# A nanobody against the XisI protein of Limnothrix

The nanobody covers a patch of the XisI protein from an unclassified Limnothrix where two helices lie beside a short loop. One helix offers aromatic and aliphatic side chains, while the loop and the other helix are rich in acidic residues. The structures and the changes in binding described here are all computed from modelled interfaces, not measured.

Target sequence, possibly a single domain: MAGDVNFRQAIQTVFQRYVGLARTDRGVELIAVCDGETGNYLLMNVGWSGRDRIHSVVVHLRAIGEQIRVEWNGTDTLIDDLIELGLREEDFVPASARSPLSAIAG

Starting nanobody: QVQLQESGGGLVQAGGSLRLSCTTSGLTFSGATLSWFRQAPGEEREFVGAIKGSGGSTDYADSVKGRFTISRDNAKNTFYLQMNSLKTEDTAVYYCAALVLGTGYDPDKYDYWGQGTQVTVSS

The two are predicted to dock like this:
């Protein structure tokens, strides 16, 4: 078991840290949507900036088999923070339409 | 509230070394990109280098690669810019700055800034 890392636990830990860092005093909140059954993990900005609707994905990760597909990463820190918790660079794959990862995890 | 404070600036001869410090408060390193910028008189603020997140990966401007090193001390809430082989063109006000939950090195996007410390490299 020495090299096995629970992707869900690592992702949830980093997401909780990020939610705790986010400013909530400006009408926009950062919410974590973590669905271990489908393997989808999102951080989203939701709210209002003045009259402007804010509804955007900051991070979207998909745990597929033994890999994490990075569907969207709006930070410079996410991958490094996950690696600090024991993930490896090779655990991450880009959001390429040519990848057959969903068929493998299937 | 987040505060950043630089120290360690001064006058140094070309070829010399200097270490800048940035003490942080109200900020954790997870989710933060901590960076050094510099600005010479009459010029725009220029990215120097960064240390990112809990993992601490670094990135540097081409003009300083191999000469400057960023490190940090989590226990002291401080990160550093070690400047070696200094050149007269390194003369500038140096700023530390933090970007929280973002990407890139556009100074207009950085959330928190120190007051700046002068570095002067004489020939």
């Amino acid at each position: 078991m020495a090299g096995d890392v629970n992707f869900r636990q690592a992702i949830q830990t980093v997401f909780q840290r990020y939610v705790g860092l986010a400013r909530t005093d400006r009408g926009v909140e950062l919410i974590a949507v973590c669905d271990g059954e489908t393997g989808n993990y999102l951080l989203m900005n939701v709210g209002w900036s003045g009259r402007d609707r804010i509804h955007s994905v900051v991070v979207h990760l998909r745990a597929i088999g033994e890999q994490i597909r990075v569907e969207w990463n709006g930070t410079d820190t996410l991958i490094d923070d996950l690696i600090e918790l024991g993930l490896r660079e090779e655990d991450f794959v880009p959001a390429s339409a040519r990848s057959p990862l969903s068929a493998i995890a299937g | 509230q987040v505060q950043l404070q630089e120290s360690g600036g001064g006058l140094v001869q070309a070829g010399g070394s200097l270490r800048l410090s940035c003490t942080t408060s109200g900020l954790t390193f997870s989710g933060a990109t901590l960076s050094w910028f510099r600005q010479a008189p009459g010029e725009e603020r220029e990215f120097v280098g960064a240390i990112k997140g809990s993992g601490g990966s670094t990135d540097y401007a081409d003009s300083v690669k191999g000469r400057f090193t960023i490190s940090r001390d989590n226990a002291k809430n401080t990160f550093y810019l070690q400047m070696n082989s200094l050149k007269t063109e390194d003369t500038a006000v140096y700023y530390c700055a933090a970007l929280v939950l973002g990407t890139g090195y556009d100074p207009d996007k950085y959330d928190y800034w120190g007051q700046g410390t002068q570095v002067t490299v004489s020939s």

Numbering runs sequentially along each chain and follows no antibody scheme. At the start, CDR1 and CDR2 hydrogen-bond to the target's acidic helix at D80 and D81. CDR3 hydrogen-bonds to target D76 in the loop and rests L101 against target Y18. All mutations are in the nanobody, and each mutant is compared with the parent sequence, meaning the best design so far.

## 1. T103→K and Y105→L

Predicted binding is reduced by T103→K with Y105→L. In the parent, these CDR3 residues sit by target D76, which T103 hydrogen-bonds to and Y105 only grazes. Lysine might seem a natural partner for an aspartate, but the mutant has no reliable pose, and either mutation could be responsible. The parent stays.

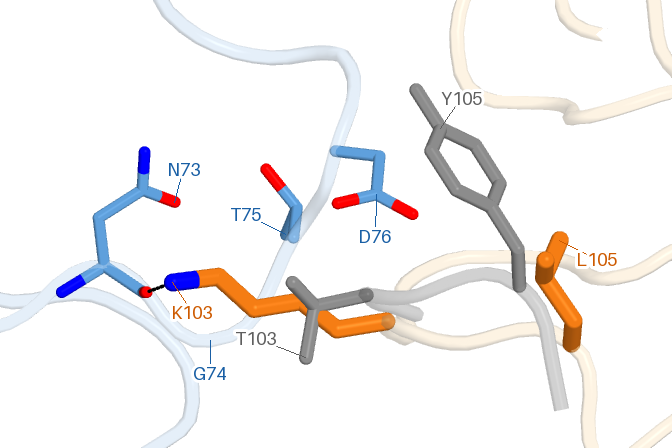
T103→K and Y105→L by target N73, G74, T75 and D76, with old side chains in gray, new ones in orange and target residues in blue. Each close-up shows one of several predicted models, with close polar atoms joined by dashes; a bond that most other predictions lack is treated as absent in the text.

## 2. G55→A and Y105→L

Combining G55→A with Y105→L gives a large predicted loss. G55 in CDR2 lies at the fringe of target D80, D81 and E84, and the mutant cannot be placed with confidence. The turn may need glycine's backbone freedom, although Y105→L is again present and could equally be the cause.

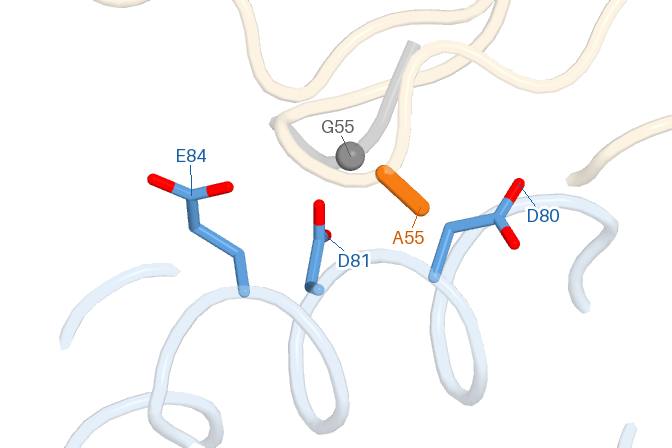
G55→A, laid onto the parent's pose, near target D80, D81 and E84.

## 3. G31→K and G102→L

G31→K with G102→L is predicted to be strongly deleterious. Both glycines bind through their main chain, G31 in CDR1 to target D81 and G102 in CDR3 to the backbone of target D76. Such close approaches may leave little room for long side chains, and no dependable pose emerges.

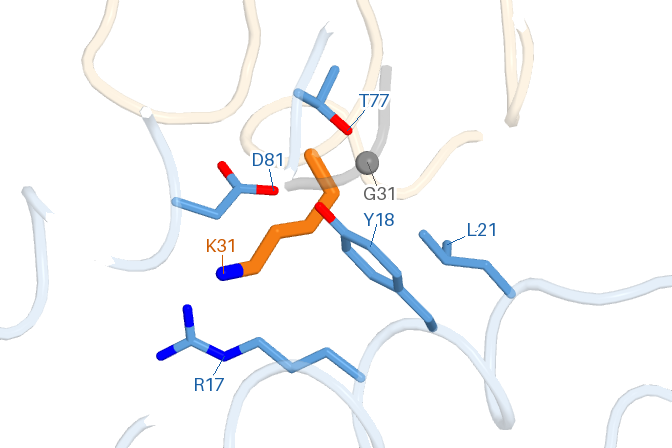
G31→K, laid onto the parent's pose, among target R17, Y18, L21, T77 and D81.

## 4. S30→M and T103→E

The pair S30→M and T103→E is computed to be favorable. In CDR1, the hydrogen bond from S30 to target D81 gives way to methionine packing against target R17, Y18 and D81. In CDR3, E103 gives up threonine's hydrogen bond to target D76 and lies against target G74 and T75, with its negative charge close to that of D76.

The added packing plausibly outweighs the lost bonds and the repulsion, though the two contributions cannot be separated. This mutant becomes the parent sequence.

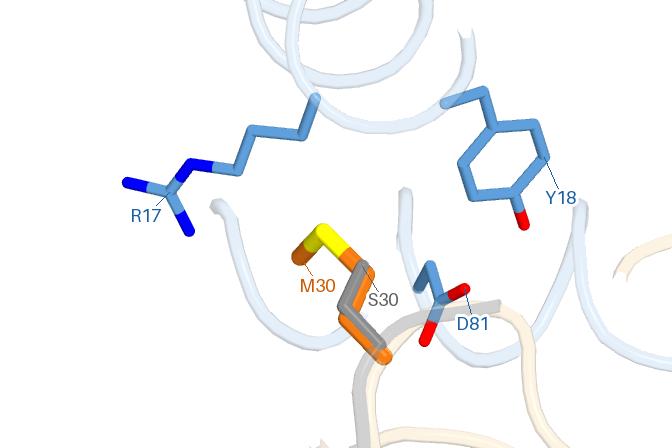
S30→M beside target R17, Y18 and D81.

## 5. G53→D and G102→L

Predicted affinity decreases sharply with G53→D and G102→L, and both are dropped. G53 in CDR2 just brushes target T77 and D81, so an aspartate would bring acid toward acid. Leucine, meanwhile, may disturb the backbone bond between position 102 and target D76. With no trustworthy pose, either explanation remains open.

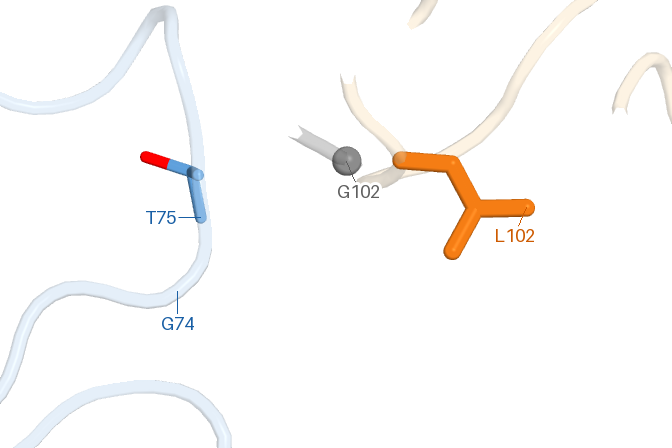
G102→L next to target G74 and T75.

## 6. A32→V

A32→V alone improves predicted binding. Alanine at this CDR1 position makes only glancing contact with target T77, and the same is true of valine, so these contacts do not explain the gain. A branched side chain might steady the loop or fill a little empty space. V32 joins the parent sequence.

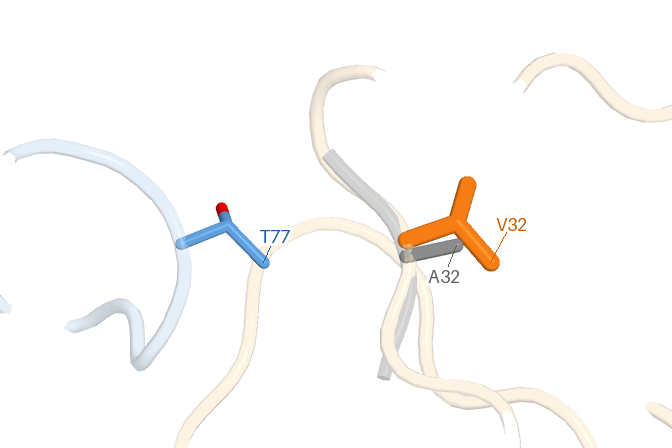
A32→V near target T77.

## 7. M30→R

M30→R is computed to be highly unfavorable. In the current parent, methionine lies across target V14, R17, Y18 and D81. Arginine forms a salt bridge to target E84, but of the old packing it keeps only that against R17, which carries the same charge. The salt bridge apparently cannot pay for the repulsion and the uncovered nonpolar surface, so M30 is retained.

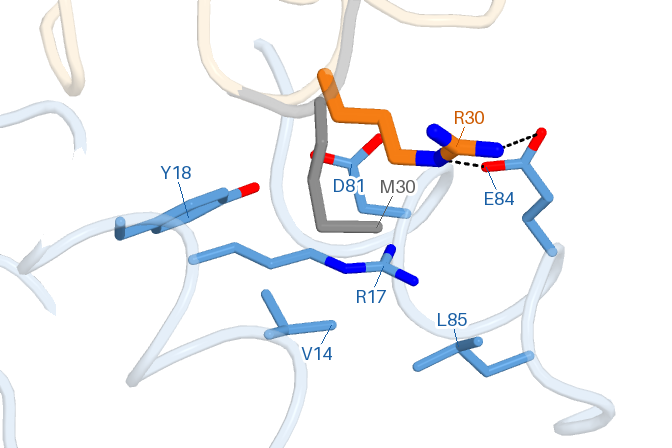
M30→R among target V14, R17, Y18, D81, E84 and L85.

## 8. G104→R and Y105→R

Introducing G104→R and Y105→R together brings a large predicted loss. The backbone of G104 hydrogen-bonds to target D76 in the parent, with Y105 at the margin of the same residue. Although arginines complement that charge, the model finds no convincing pose. Their bulk may distort the stretch of CDR3 that presents its backbone to the aspartate.

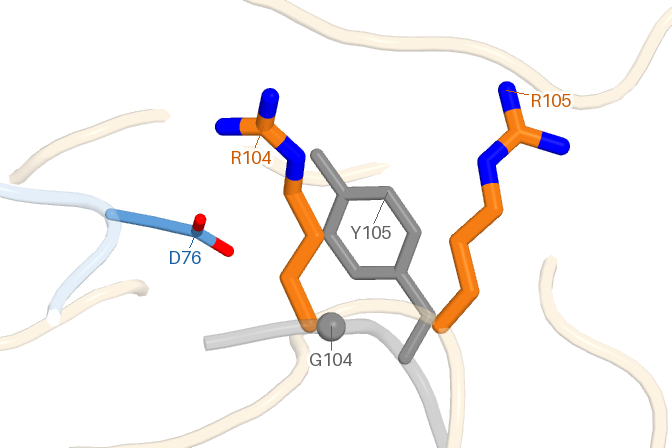
G104→R and Y105→R, laid onto the parent's pose, by target D76.

## 9. G31→L and E103→D

With G31→L and E103→D, predicted binding is greatly reduced. Leucine adds bulk where the G31 backbone meets target D81. Aspartate keeps the charge of E103 near target D76 but has less chain to lay against target G74 and T75. Either could be costly, and the mutant's pose is too uncertain to tell.

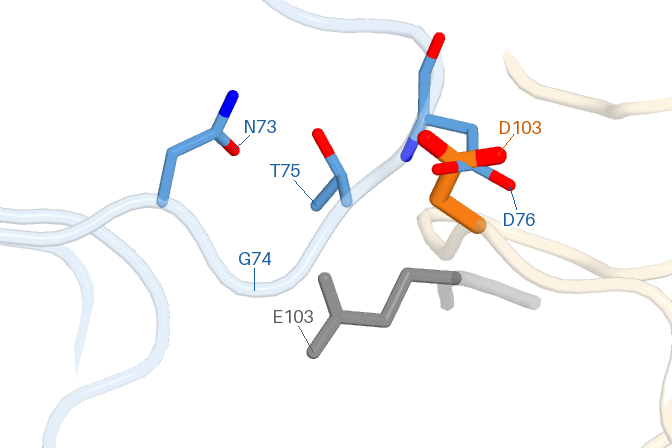
E103→D, laid onto the parent's pose, near target N73, G74, T75 and D76.

## 10. M30→D and T33→H

M30→D with T33→H is predicted to be markedly deleterious. D30 makes no lasting contact with the target, so methionine's packing is gone, and the backbone bond from G31 to target D81 disappears too. H33 does pack against target D76, which threonine only skimmed, and the nanobody's L101 gains contact with target L30, V58 and T75.

These additions evidently do not compensate. As with arginine, a charge at position 30 seems a poor substitute for methionine, though histidine may share the blame.

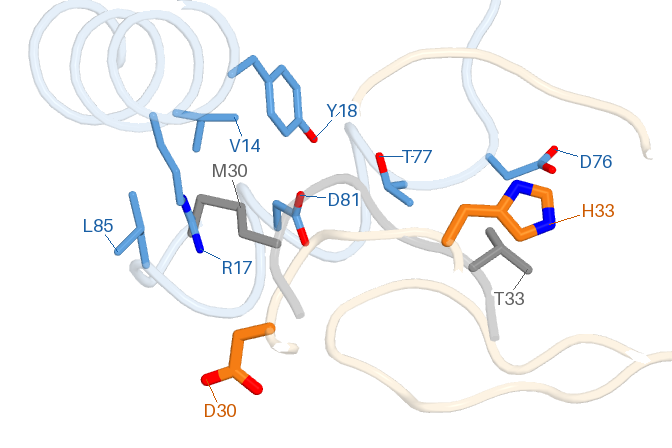
M30→D and T33→H with target V14, R17, Y18, D76, T77, D81 and L85.

## 11. G53→D

On its own, G53→D makes predicted affinity decrease steeply and leaves no credible pose. This mutation can therefore do the damage without the G102→L that accompanied it in mutant 5. Glycine's slight contact with target T77 and D81 probably understates its role, since an aspartate may crowd the gap, repel D81 or strain the CDR2 turn.

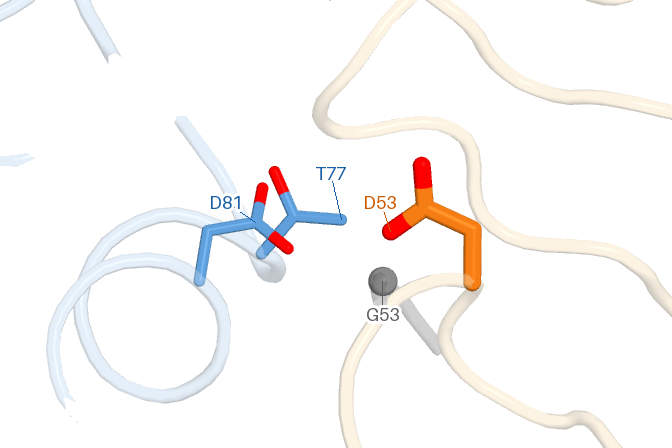
G53→D, laid onto the parent's pose, by target T77 and D81.

## 12. G31→S and Y105→Q

The combination of G31→S and Y105→Q is computed to be very unfavorable. Serine is a small addition where the G31 backbone bonds to target D81, and glutamine replaces a tyrosine that hardly meets target D76, yet the pose is unresolved. Y105 may help shape CDR3, but it has only been changed alongside other residues, so that remains a guess.

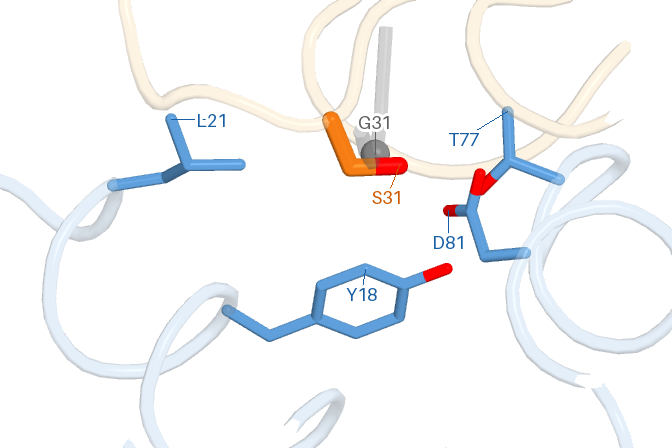
G31→S, laid onto the parent's pose, among target Y18, L21, T77 and D81.

## 13. G31→N

The single mutation G31→N causes a large predicted loss. The parent's backbone bond to target D81 gives way to a complex that cannot be modelled confidently, this time with no second mutation involved. Mutants carrying lysine, leucine or serine here also fared badly, which suggests that the site needs glycine's small size or its backbone geometry.

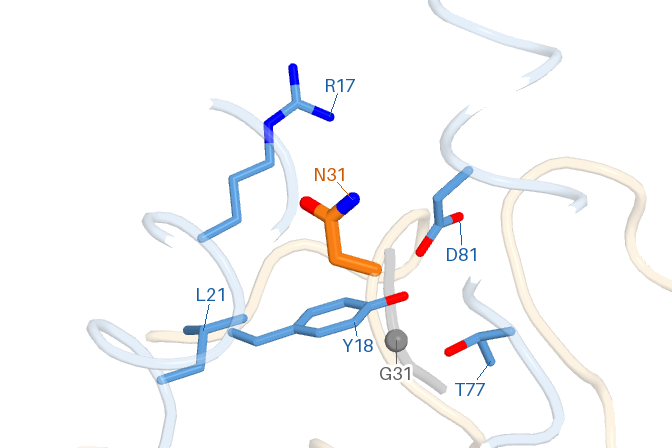
G31→N among target R17, Y18, L21, T77 and D81.

## 14. L101→E and G102→T

Predicted binding is severely reduced when L101→E is paired with G102→T. The parent's L101 nestles against target Y18 and L21, a nonpolar setting that should suit a carboxylate poorly. Threonine adds a branched side chain where G102 pairs with the backbone of target D76. No firm pose is available to distinguish these effects.

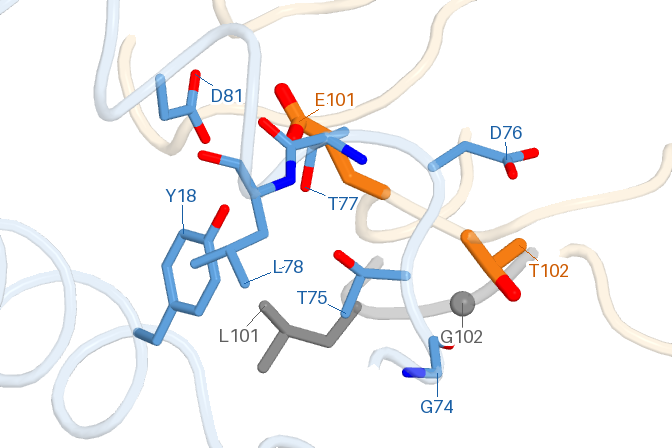
L101→E and G102→T, laid onto the parent's pose, near target Y18, G74, T75, D76, T77 and D81.

## 15. V32→W and S57→R

V32→W together with S57→R is predicted to be strongly deleterious. Tryptophan is far larger than the valine beside target T77, and may not fit where alanine and valine do. In CDR2, arginine replaces a serine that hydrogen-bonds to target D80. It could in principle form a salt bridge there, but no reliable pose supports one, and the parent stands.

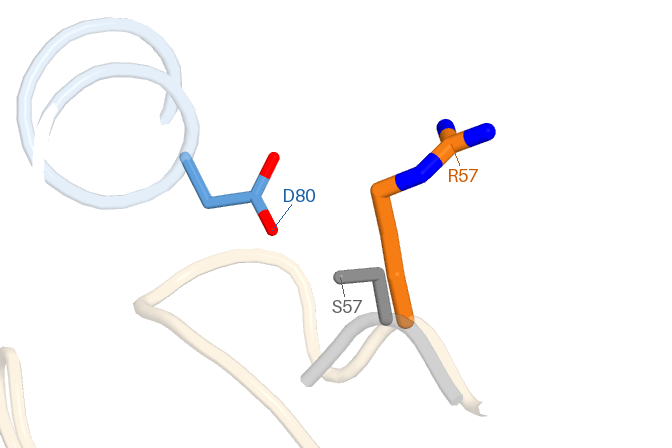
S57→R, laid onto the parent's pose, by target D80.

## 16. T33→I and L101→I

Predicted affinity increases with T33→I and L101→I. I33 packs against target D76 and T77, which threonine only grazed. I101 keeps leucine's contacts with target Y18 and L21 and extends them to target A22 and L30. Nearby, V32 now packs on target L21, while M30 loses target Y18 and picks up target L85.

A snugger nonpolar fit across CDR1 and CDR3 is the likely reason, although neither isoleucine is tested alone. Both are carried into the parent sequence.

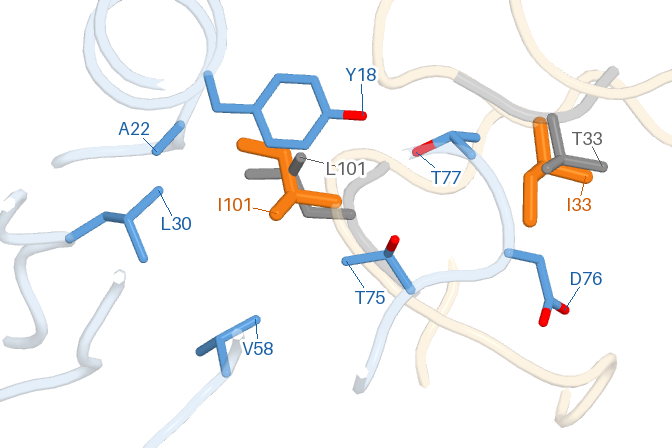
L101→I and T33→I with target Y18, A22, L30, V58, T75, D76 and T77.

## 17. I33→F and E103→D

I33→F with E103→D is computed to be highly unfavorable, so the parent is kept. Phenylalanine's ring may be too large for the space that I33 fills against target D76 and T77, and aspartate shortens the side chain lying on target G74 and T75. The pose is again uncertain. Both mutants containing E103→D lose heavily, but each carries another plausible cause.

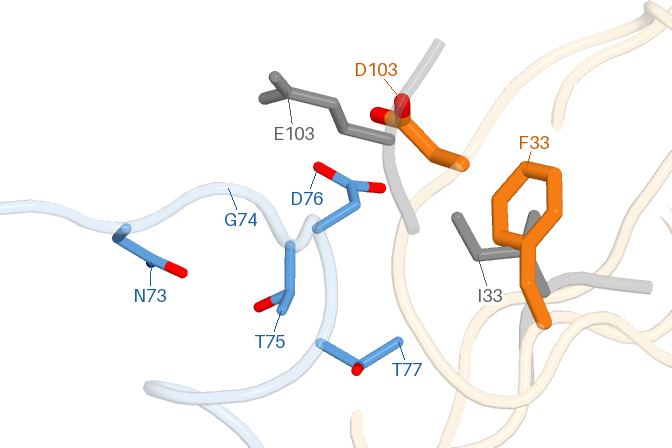
E103→D and I33→F near target N73, G74, T75, D76 and T77.

## What the target wants from a binder

The best design overall is mutant 16, which carries S30→M, A32→V, T33→I, L101→I and T103→E. Its interface is modelled with confidence, and its predicted binding is greatly improved over the start.

Final nanobody: QVQLQESGGGLVQAGGSLRLSCTTSGLTFMGVILSWFRQAPGEEREFVGAIKGSGGSTDYADSVKGRFTISRDNAKNTFYLQMNSLKTEDTAVYYCAALVIGEGYDPDKYDYWGQGTQVTVSS

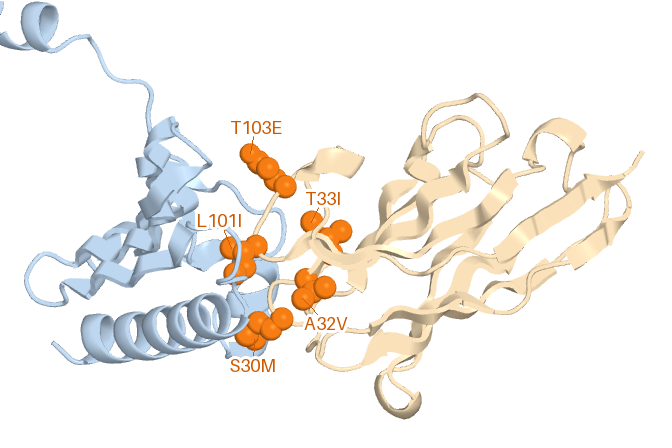
The final complex, with the target in pale blue, the nanobody in pale orange and the side chains that differ from the start as orange spheres.

The predictions favor moderately sized nonpolar side chains around a core of hydrogen bonds. In that core, the backbones of nanobody G102 and G104 bind target D76, while the G31 backbone and S54 bind target D81. Glycine is best kept at 31 and 53, where single mutations bring large predicted losses, and probably at 55, 102 and 104, which were changed only in pairs.

Around the core, the favored design has methionine at 30 against target R17, D81 and L85, valine at 32 against target L21, and isoleucine at 33 against target D76 and T77. Isoleucine at 101 covers target Y18, L21, A22 and L30, and glutamate at 103 is accommodated along target G74 and T75. Nanobody residues that were never varied complete the interface: K52 packs on target D76, V100 on target L21, and D111 and Y112 on target R23, with D111 also forming a salt bridge to target R26.

The predictions argue against charge at position 30 and, less directly, against charge at 101, aromatic rings at 32 or 33, and replacing Y105. Despite the acidity of the patch, no mutant that adds lysine or arginine gives a predicted gain. Close packing that leaves the backbone hydrogen bonds undisturbed appears to be the better guide.